# Side-chain swaps in a nanobody against a Chloroflexota metal-binding protein

The nanobody covers a surface where a helix, strands and loops meet on a metal-binding protein from Chloroflexota. Every structure here, and every gain, loss or tie, is a computational estimate rather than a measurement.

Target, possibly one domain of the protein: MRLGRKVSLGILGILFLIGCQGSSPSAQQGSPLAKEVVTVYRTPRCGCCGEYIRYLRDHDVAVHVIEQDDLTPLKQQWGIPESMRSCHTSRVGPYVVEGHVPLEAIARLLKERPNARGIALPGMPPGSPGMGGSRAGPLTIYLLTADGQARPWMEW

Starting nanobody: DVQLQESGGGSVQAGGSLTLSCTASGLTFDYYDMGWYRQAPGKERELIATILYDGIPLYKDSVQGRFIITRDNTGDNTKSTVTLQMNRLKPEDTAVYYCNTLNVLTVRQTWGQGTRVTVSS

Predicted complex (target, then binder):
Amino acid sequence: MRLGRKVSLGILGILFLIGCQGSSPSAQQGSPLAKEVVTVYRTPRCGCCGEYIRYLRDHDVAVHVIEQDDLTPLKQQWGIPESMRSCHTSRVGPYVVEGHVPLEAIARLLKERPNARGIALPGMPPGSPGMGGSRAGPLTIYLLTADGQARPWMEW
Amino acid sequence: DVQLQESGGGSVQAGGSLTLSCTASGLTFDYYDMGWYRQAPGKERELIATILYDGIPLYKDSVQGRFIITRDNTGDNTKSTVTLQMNRLKPEDTAVYYCNTLNVLTVRQTWGQGTRVTVSS
Repeated sequence: MRLGRKVSLGILGILFLIGCQGSSPSAQQGSPLAKEVVTVYRTPRCGCCGEYIRYLRDHDVAVHVIEQDDLTPLKQQWGIPESMRSCHTSRVGPYVVEGHVPLEAIARLLKERPNARGIALPGMPPGSPGMGGSRAGPLTIYLLTADGQARPWMEW
Repeated sequence: DVQLQESGGGSVQAGGSLTLSCTASGLTFDYYDMGWYRQAPGKERELIATILYDGIPLYKDSVQGRFIITRDNTGDNTKSTVTLQMNRLKPEDTAVYYCNTLNVLTVRQTWGQGTRVTVSS
């Protein structure tokens, strides 16, 4: 009575755990970022850069970090206008992702695959991913166009 | 180390076309963006077109619609050839054109020696 019933209930509990974790890989395959590595380029001693990296990792995004003392040459080569710049920049697949861009915007970028350099959230707005505080209103995410301009693309 | 060979420069009348070529060798992975810069007399070097390691072309506004950058990778990605087809050339396009590679993991750049393009009015 004592041993067989409790062991059987424990085994059933394990089977539920196995079923819960193993049966639905399609949700993982449906997510654009599930197969992507985000490469984050940051300066040393950048606190908000670190918080953005933590945000990505907390959402199970694979992150590769590259430290450089000066990101300006990189941002210039990638055609990121000064008005669009933040403390850090990232690469995701073929795209540049400038600043504290929410994963929802990155997911849309990878789904739509526009003919563009990438996307940007300029500066360090309060309440953006990796930043403290609350959003004062919607944040505009810009498309970095192939000709080196920026245009509104998404409200978050 | 990455080595670059550039070719294809010369002189042409306004409205004409030229094609520049750049072969990068010594590549080991798909981590190199490639591009073209130009430097007109008395001006700073400016980026005009890039093609990222996944093949997405990007252009400066002044050449959009006239210039076409393409990339052909060979074999194990140990060589990459980028071409710049330059159409409807203007006297303002007169410059020395430089091929460039950027290793996106190390941020190291490699530059070609430059190819002169002259566009007569």

Numbering is sequential along each chain, with no antibody scheme. The binder's CDR3 lies across the target's Tyr41, Ile66 and helix (Leu74 to Trp78), while CDR2 reaches Pro94 and Arg117. The starting design is the first running best, and all swaps are in the binder.

## Candidate 1: Leu58Val and Val107Arg

Leu58 in CDR2 rests against the target's Ala116, Arg117 and Ala146, and Val107 in CDR3 against Gln68 and Leu74. The candidate underperforms the running best by a wide margin in silico and cannot be placed reliably. A long, charged arginine may suit the partly nonpolar patch poorly, though either swap could be responsible.

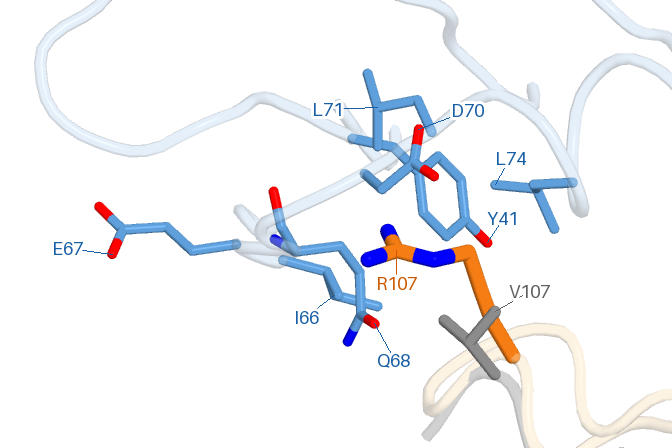
Val107Arg near the target's Ile66, Gln68 and Leu74, with the old side chain gray, the new one orange and target residues blue. Each close-up shows one of several predicted models, with close polar atoms joined by dashes; the text goes by what most predictions agree on, which may be fewer bonds.

## Candidate 2: Asp30Gly and Thr50Tyr

Asp30 in CDR1 has no stable contact, while Thr50 in CDR2 hydrogen-bonds to the target's Arg117. This pair underperforms in silico, leaving the binding geometry uncertain. A tyrosine ring may be too large for the threonine's place.

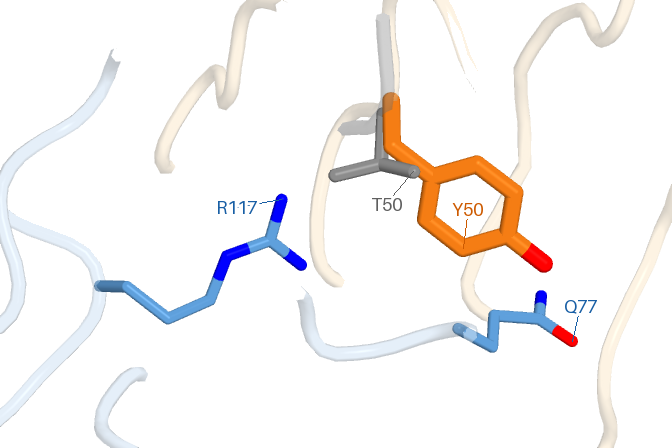
Thr50Tyr with the target's Gln77 and Arg117.

## Candidate 3: Leu58Asn and Val104Phe

Leu58 lies against the target's Ala116, Arg117 and Ala146, and Val104 in CDR3 hydrogen-bonds through its backbone to Tyr41. In silico, the candidate strongly outperforms the running best and replaces it.

The binder shifts. Asn58 hydrogen-bonds to the target's Arg117 and Gln76 backbone and touches Gly79. Phe104 keeps the Tyr41 bond and adds packing on Arg91. The binder's Thr50 and Tyr53 gain bonds to the backbone of Gln77 and Gly93, respectively, and its Asp61 no longer sits near a like charge. An amide can satisfy exposed backbone, and a ring can lie along an arginine, so both swaps plausibly contribute.

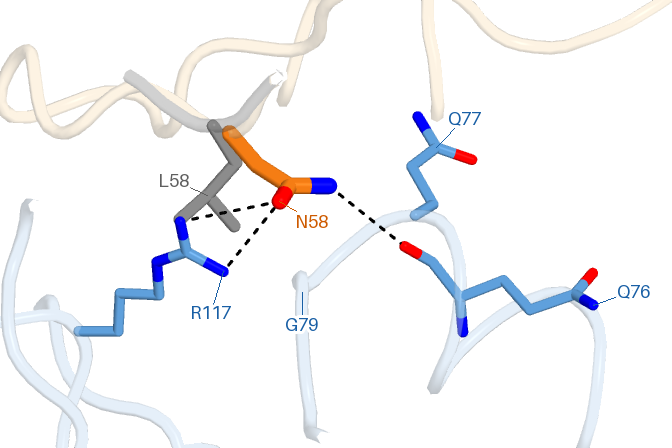
Leu58Asn with the target's Gln76, Gly79 and Arg117.

## Candidate 4: Phe29Ser and Phe104Val

Phe29 in CDR1 makes no lasting contact, whereas Phe104 meets the target's Tyr41 and Arg91. The result underperforms heavily in silico, and no dependable pose emerges. Losing the ring beside Arg91 is a plausible cause, but is not tested alone.

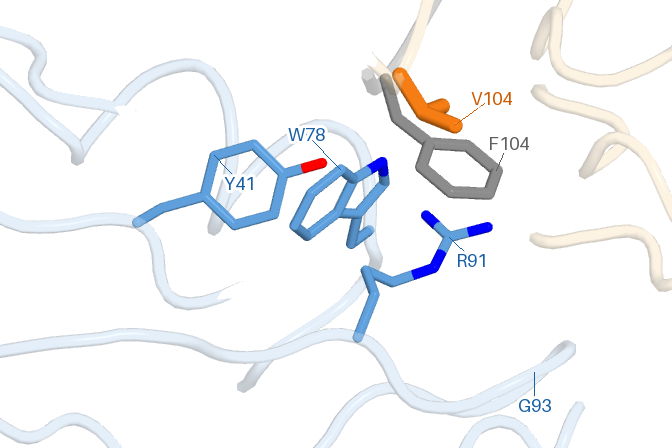
Phe104Val with the target's Tyr41, Trp78 and Arg91.

## Candidate 5: Tyr53Trp and Leu105Phe

Tyr53 in CDR2 bonds to the target's Gly93 backbone and rests on Gly93 and Pro94. Leu105 in CDR3 only grazes Thr39, Tyr41, His64 and Ile66. Together the swaps underperform badly in silico. Phe105 gains packing and a backbone hydrogen bond with His64, but Trp53 holds no steady contact, perhaps because it is too bulky for that loop.

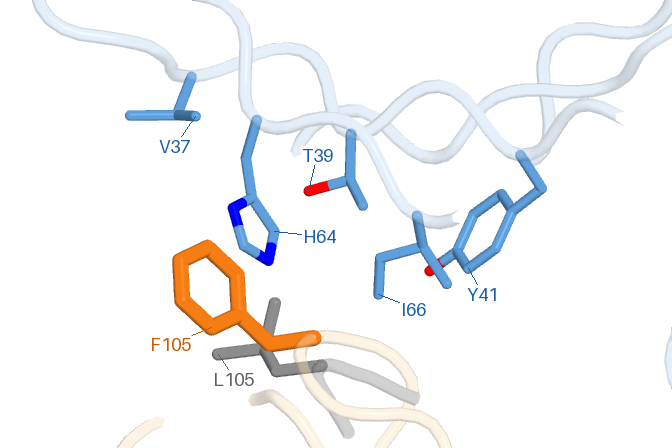
Leu105Phe with the target's Thr39, His64 and Ile66.

## Candidate 6: Tyr53Phe and Phe104Leu

Tyr53 sits on the target's Gly93 and Pro94, and Phe104 on Arg91. Here the design underperforms sharply in silico, with no trustworthy placement. It gives up both a hydroxyl and a ring, and their effects cannot be separated.

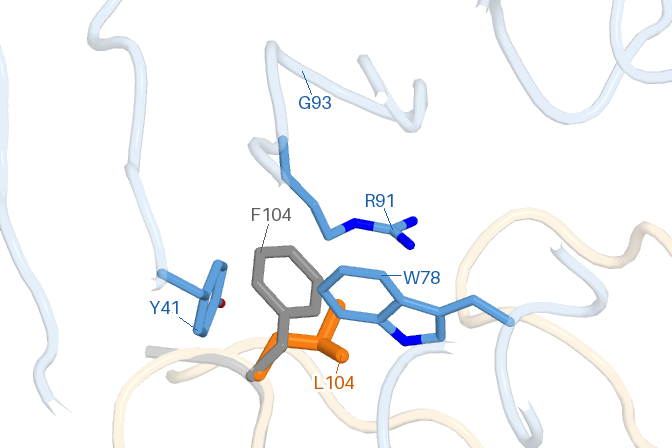
Phe104Leu with the target's Tyr41, Trp78 and Arg91.

## Candidate 7: Phe29Ser and Tyr53Ile

Phe29 has no steady partner, and Tyr53 engages the target's Gly93 and Pro94. The pair outperforms by a large margin in silico and becomes the running best, keeping Asn58 and Phe104.

Ser29 also makes no steady contact. Ile53 packs on Pro94 without the Gly93 bond, the binder's Val107 gains Tyr41, and Asn58 lets go of Arg117. A compact hydrophobic side chain may fit the proline better, though the contacts do not explain so large a gain. Ser29's presence here also points toward Phe104Val as the problem in candidate 4.

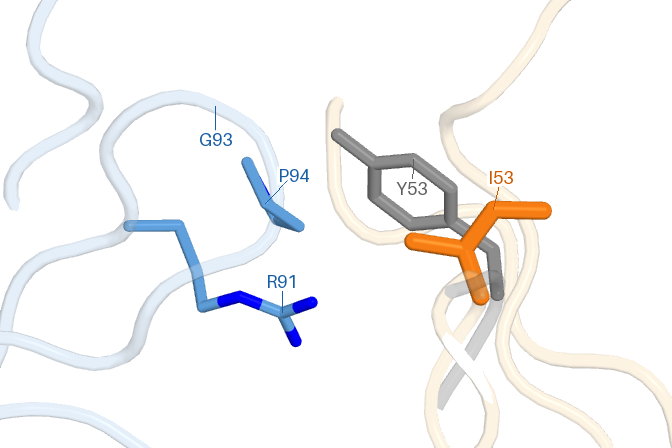
Tyr53Ile with the target's Arg91, Gly93 and Pro94.

## Candidate 8: Thr50Lys and Pro57Asp

Thr50 touches the target's Gln77 and bonds to its backbone, while Pro57 in CDR2 bonds through its own backbone to Arg117. In silico this candidate underperforms severely, and its pose is unresolved. Lysine may crowd the helix, as tyrosine may have, and removing proline may loosen CDR2.

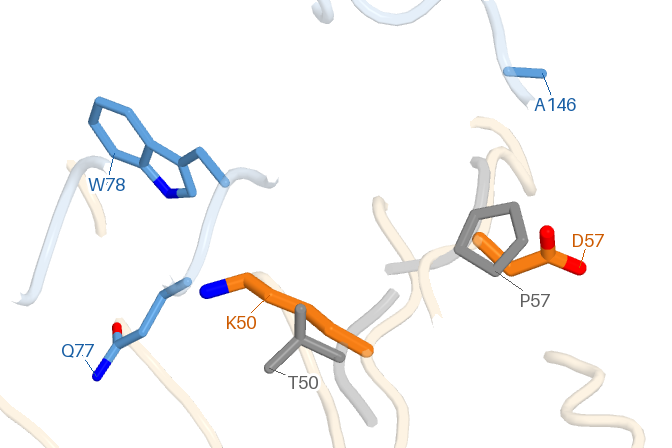
Thr50Lys and Pro57Asp with the target's Gln77, Trp78 and Ala146.

## Candidate 9: Asn58Phe and Phe104Ile

Asn58 bonds to the target's Gln76 backbone and touches Gly79, and Phe104 meets Tyr41 and Arg91. The swaps underperform by a long way in silico. Phe58 packs on Gly79, Arg117 and Gly148 but lacks the Gln76 bond. Ile104 keeps both partners, while the binder's Leu105 loses a backbone bond to His64. Added packing may not make up for the lost hydrogen bonds.

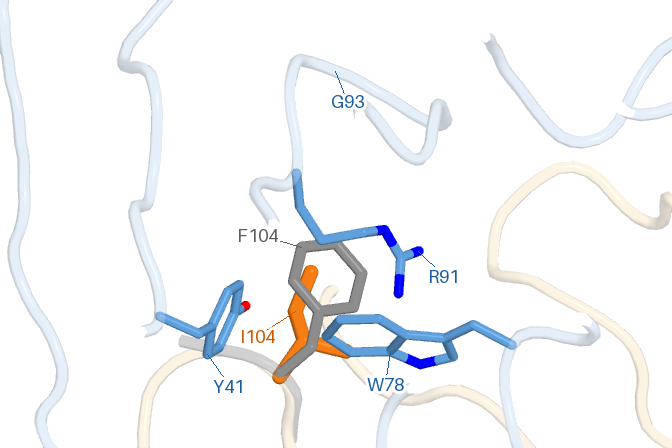
Phe104Ile with the target's Tyr41, Trp78 and Arg91.

## Candidate 10: Phe104Val and Val107Phe

Phe104 contacts the target's Tyr41 and Arg91, and Val107 nestles among Tyr41, Ile66, Gln68 and Leu74. Exchanging the two underperforms greatly in silico. Both positions keep their partners, but the binder's Ile53 and Asp54 leave Pro94, and Leu102 leaves Gln77. Moving bulk along CDR3 may unsettle the wider fit.

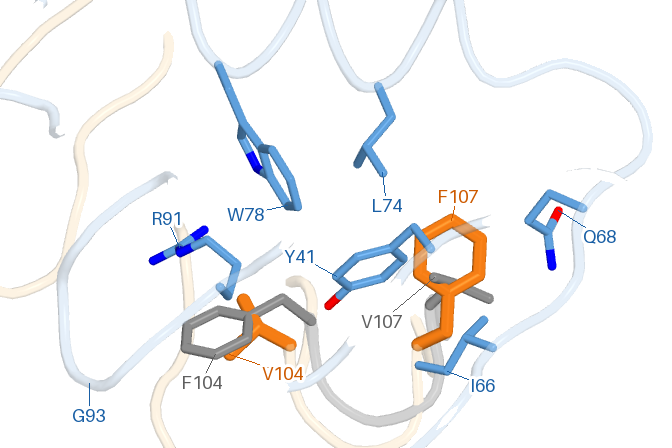
Val107Phe and Phe104Val with the target's Tyr41, Leu74 and Arg91.

## Candidate 11: Pro57Lys and Thr106Arg

Pro57 makes a backbone bond to the target's Arg117, and Thr106 in CDR3 just brushes Ile66. The outcome is a design that underperforms steeply in silico. Lys57 keeps the bond, and Arg106 finds no steady partner. The binder's Asn58 loses Gly79, and Leu105 its His64 bond. Neither new charge forms a salt bridge, and proline's rigidity may be missed.

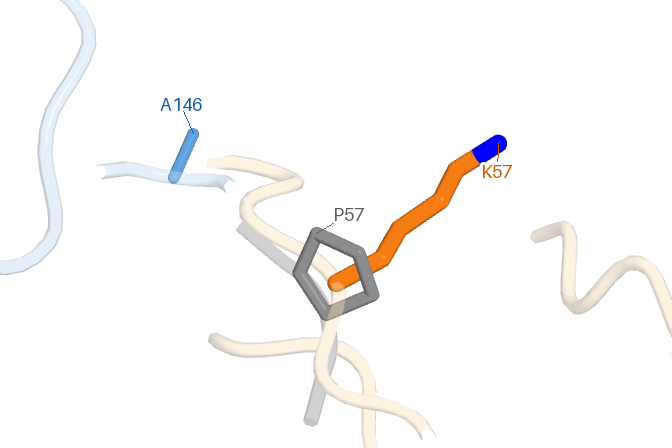
Pro57Lys with the target's Ala146.

## Candidate 12: Leu102Arg and Val107Ile

Leu102 in CDR3 lies against the target's Leu74, Gln77 and Trp78, with Val107 on the adjoining patch. This combination underperforms drastically in silico and yields no credible pose. Charge on the helix's hydrophobic face seems the likelier cause, though the isoleucine is not cleared.

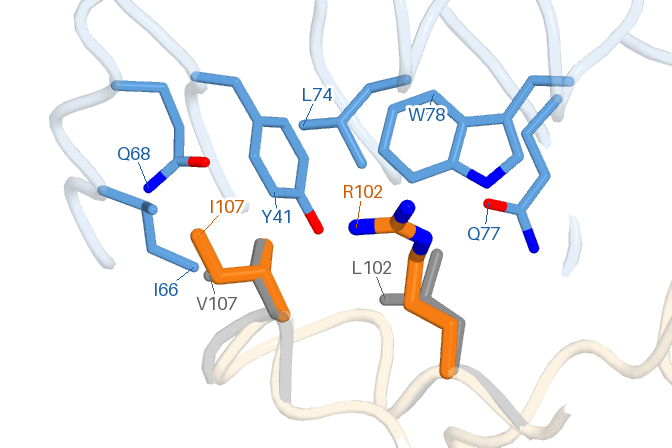
Val107Ile and Leu102Arg with the target's Tyr41, Leu74 and Trp78.

## Candidate 13: Asn100Ser and Val107Gly

Asn100 in CDR3 only skims the target's Gln77, while Val107 touches Tyr41, Ile66, Gln68 and Leu74. The candidate roughly ties in silico, so the running best stays. Ser100 has no stable contact, and Gly107 trades packing for a backbone hydrogen bond to Tyr41, which may offset the missing side chain.

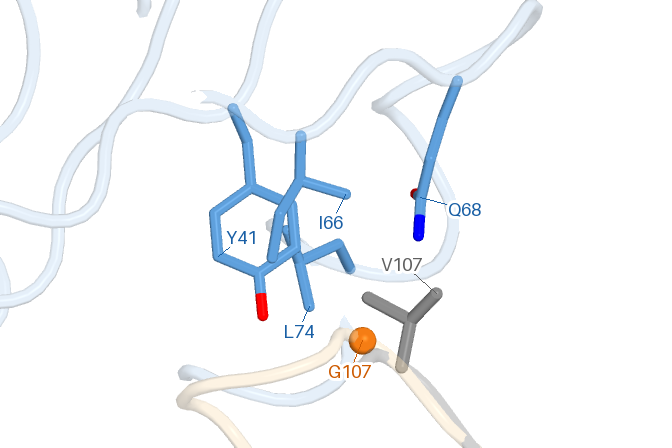
Val107Gly with the target's Tyr41, Ile66, Gln68 and Leu74.

## Candidate 14: Leu102Gln and Phe104Asp

Leu102 covers the target's Leu74, Gln77 and Trp78, and Phe104 meets Tyr41 and Arg91. In silico, the pair underperforms by a wide gap. Gln102 bonds to Gln77 but loses the leucine's packing. Asp104 adds a Tyr41 hydrogen bond and an Arg91 salt bridge. Polar groups must shed water to pair up, so these bonds may not repay the lost hydrophobic contact.

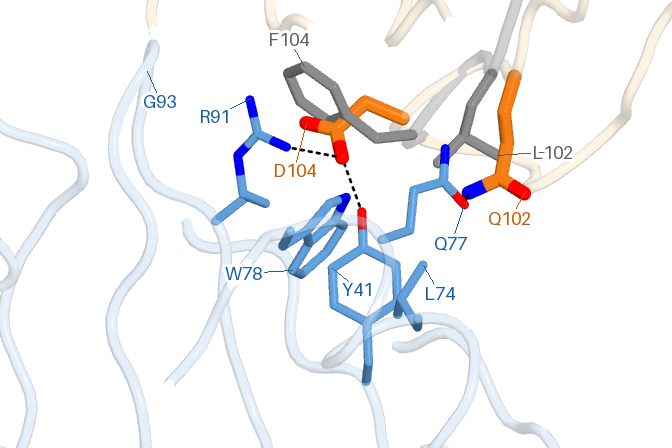
Phe104Asp and Leu102Gln with the target's Tyr41, Gln77, Trp78 and Arg91.

## Candidate 15: Leu102Gln and Thr106Phe

Leu102 rests on the target's helix, and Thr106 is only lightly in touch with Ile66. This design underperforms markedly in silico. Gln102 again trades packing for a Gln77 bond, Phe106 still only grazes Ile66, and the binder's Val107 loses Tyr41 and Leu74. The repeated pattern suggests that position 102 needs a nonpolar side chain.

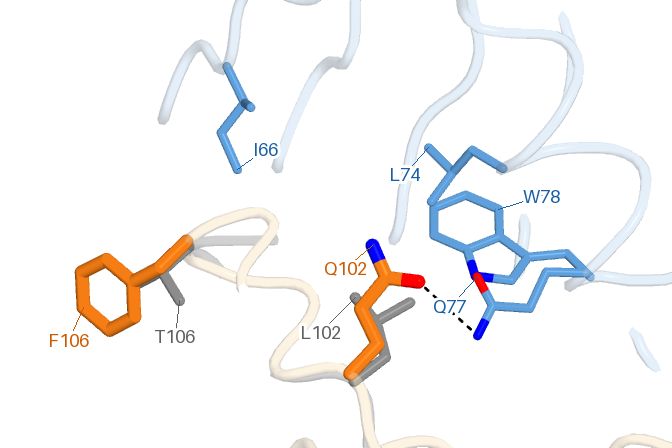
Leu102Gln and Thr106Phe with the target's Ile66, Leu74, Gln77 and Trp78.

## The overall best design

Candidate 7 is the overall best, carrying Phe29Ser, Tyr53Ile, Leu58Asn and Val104Phe. It far outperforms the starting nanobody in silico, and its interface is predicted with confidence.

Final nanobody: DVQLQESGGGSVQAGGSLTLSCTASGLTSDYYDMGWYRQAPGKERELIATILIDGIPNYKDSVQGRFIITRDNTGDNTKSTVTLQMNRLKPEDTAVYYCNTLNFLTVRQTWGQGTRVTVSS

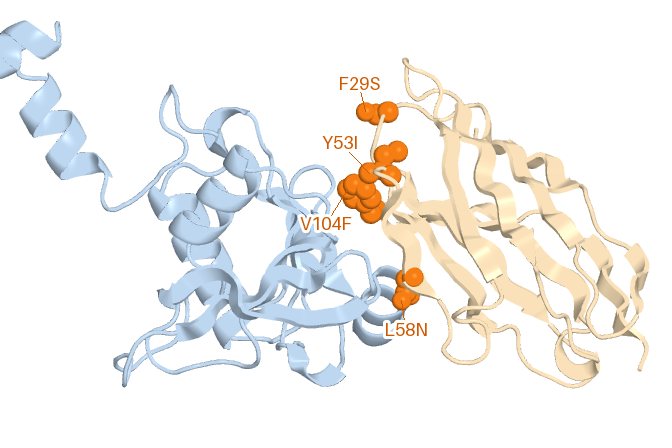
The whole final complex, with the target pale blue, the binder pale orange and the side chains that differ from the start as orange spheres.

## What this target wants from a binder

Because swaps come in pairs, each preference is an inference. In CDR3, the predictions favor leucine at 102 against the target's Leu74 and Trp78, and phenylalanine at 104 against Arg91, with backbone bonds from 104 to Tyr41 and from 105 to His64. Position 107 appears to suit a small residue, valine or glycine.

In CDR2, they favor small, polar Thr50 and Asn58 bonding to the target's Gln77 and Gln76 backbone, compact Ile53 on Pro94, and proline at 57 beside Arg117. The binder's Asp33 (bonded to Trp78 and Arg91), Tyr37 and Leu47 (on Gln77) and Ile56 (on Asn115 to Arg117) also carry the modelled interface but are never varied.

The predictions argue against polar or charged residues at binder position 102, replacing the ring at 104, bulk at 50, 53 or 107, a hydrophobic residue at 58, and charge at 57. A new hydrogen bond or salt bridge does not by itself mean tighter predicted binding.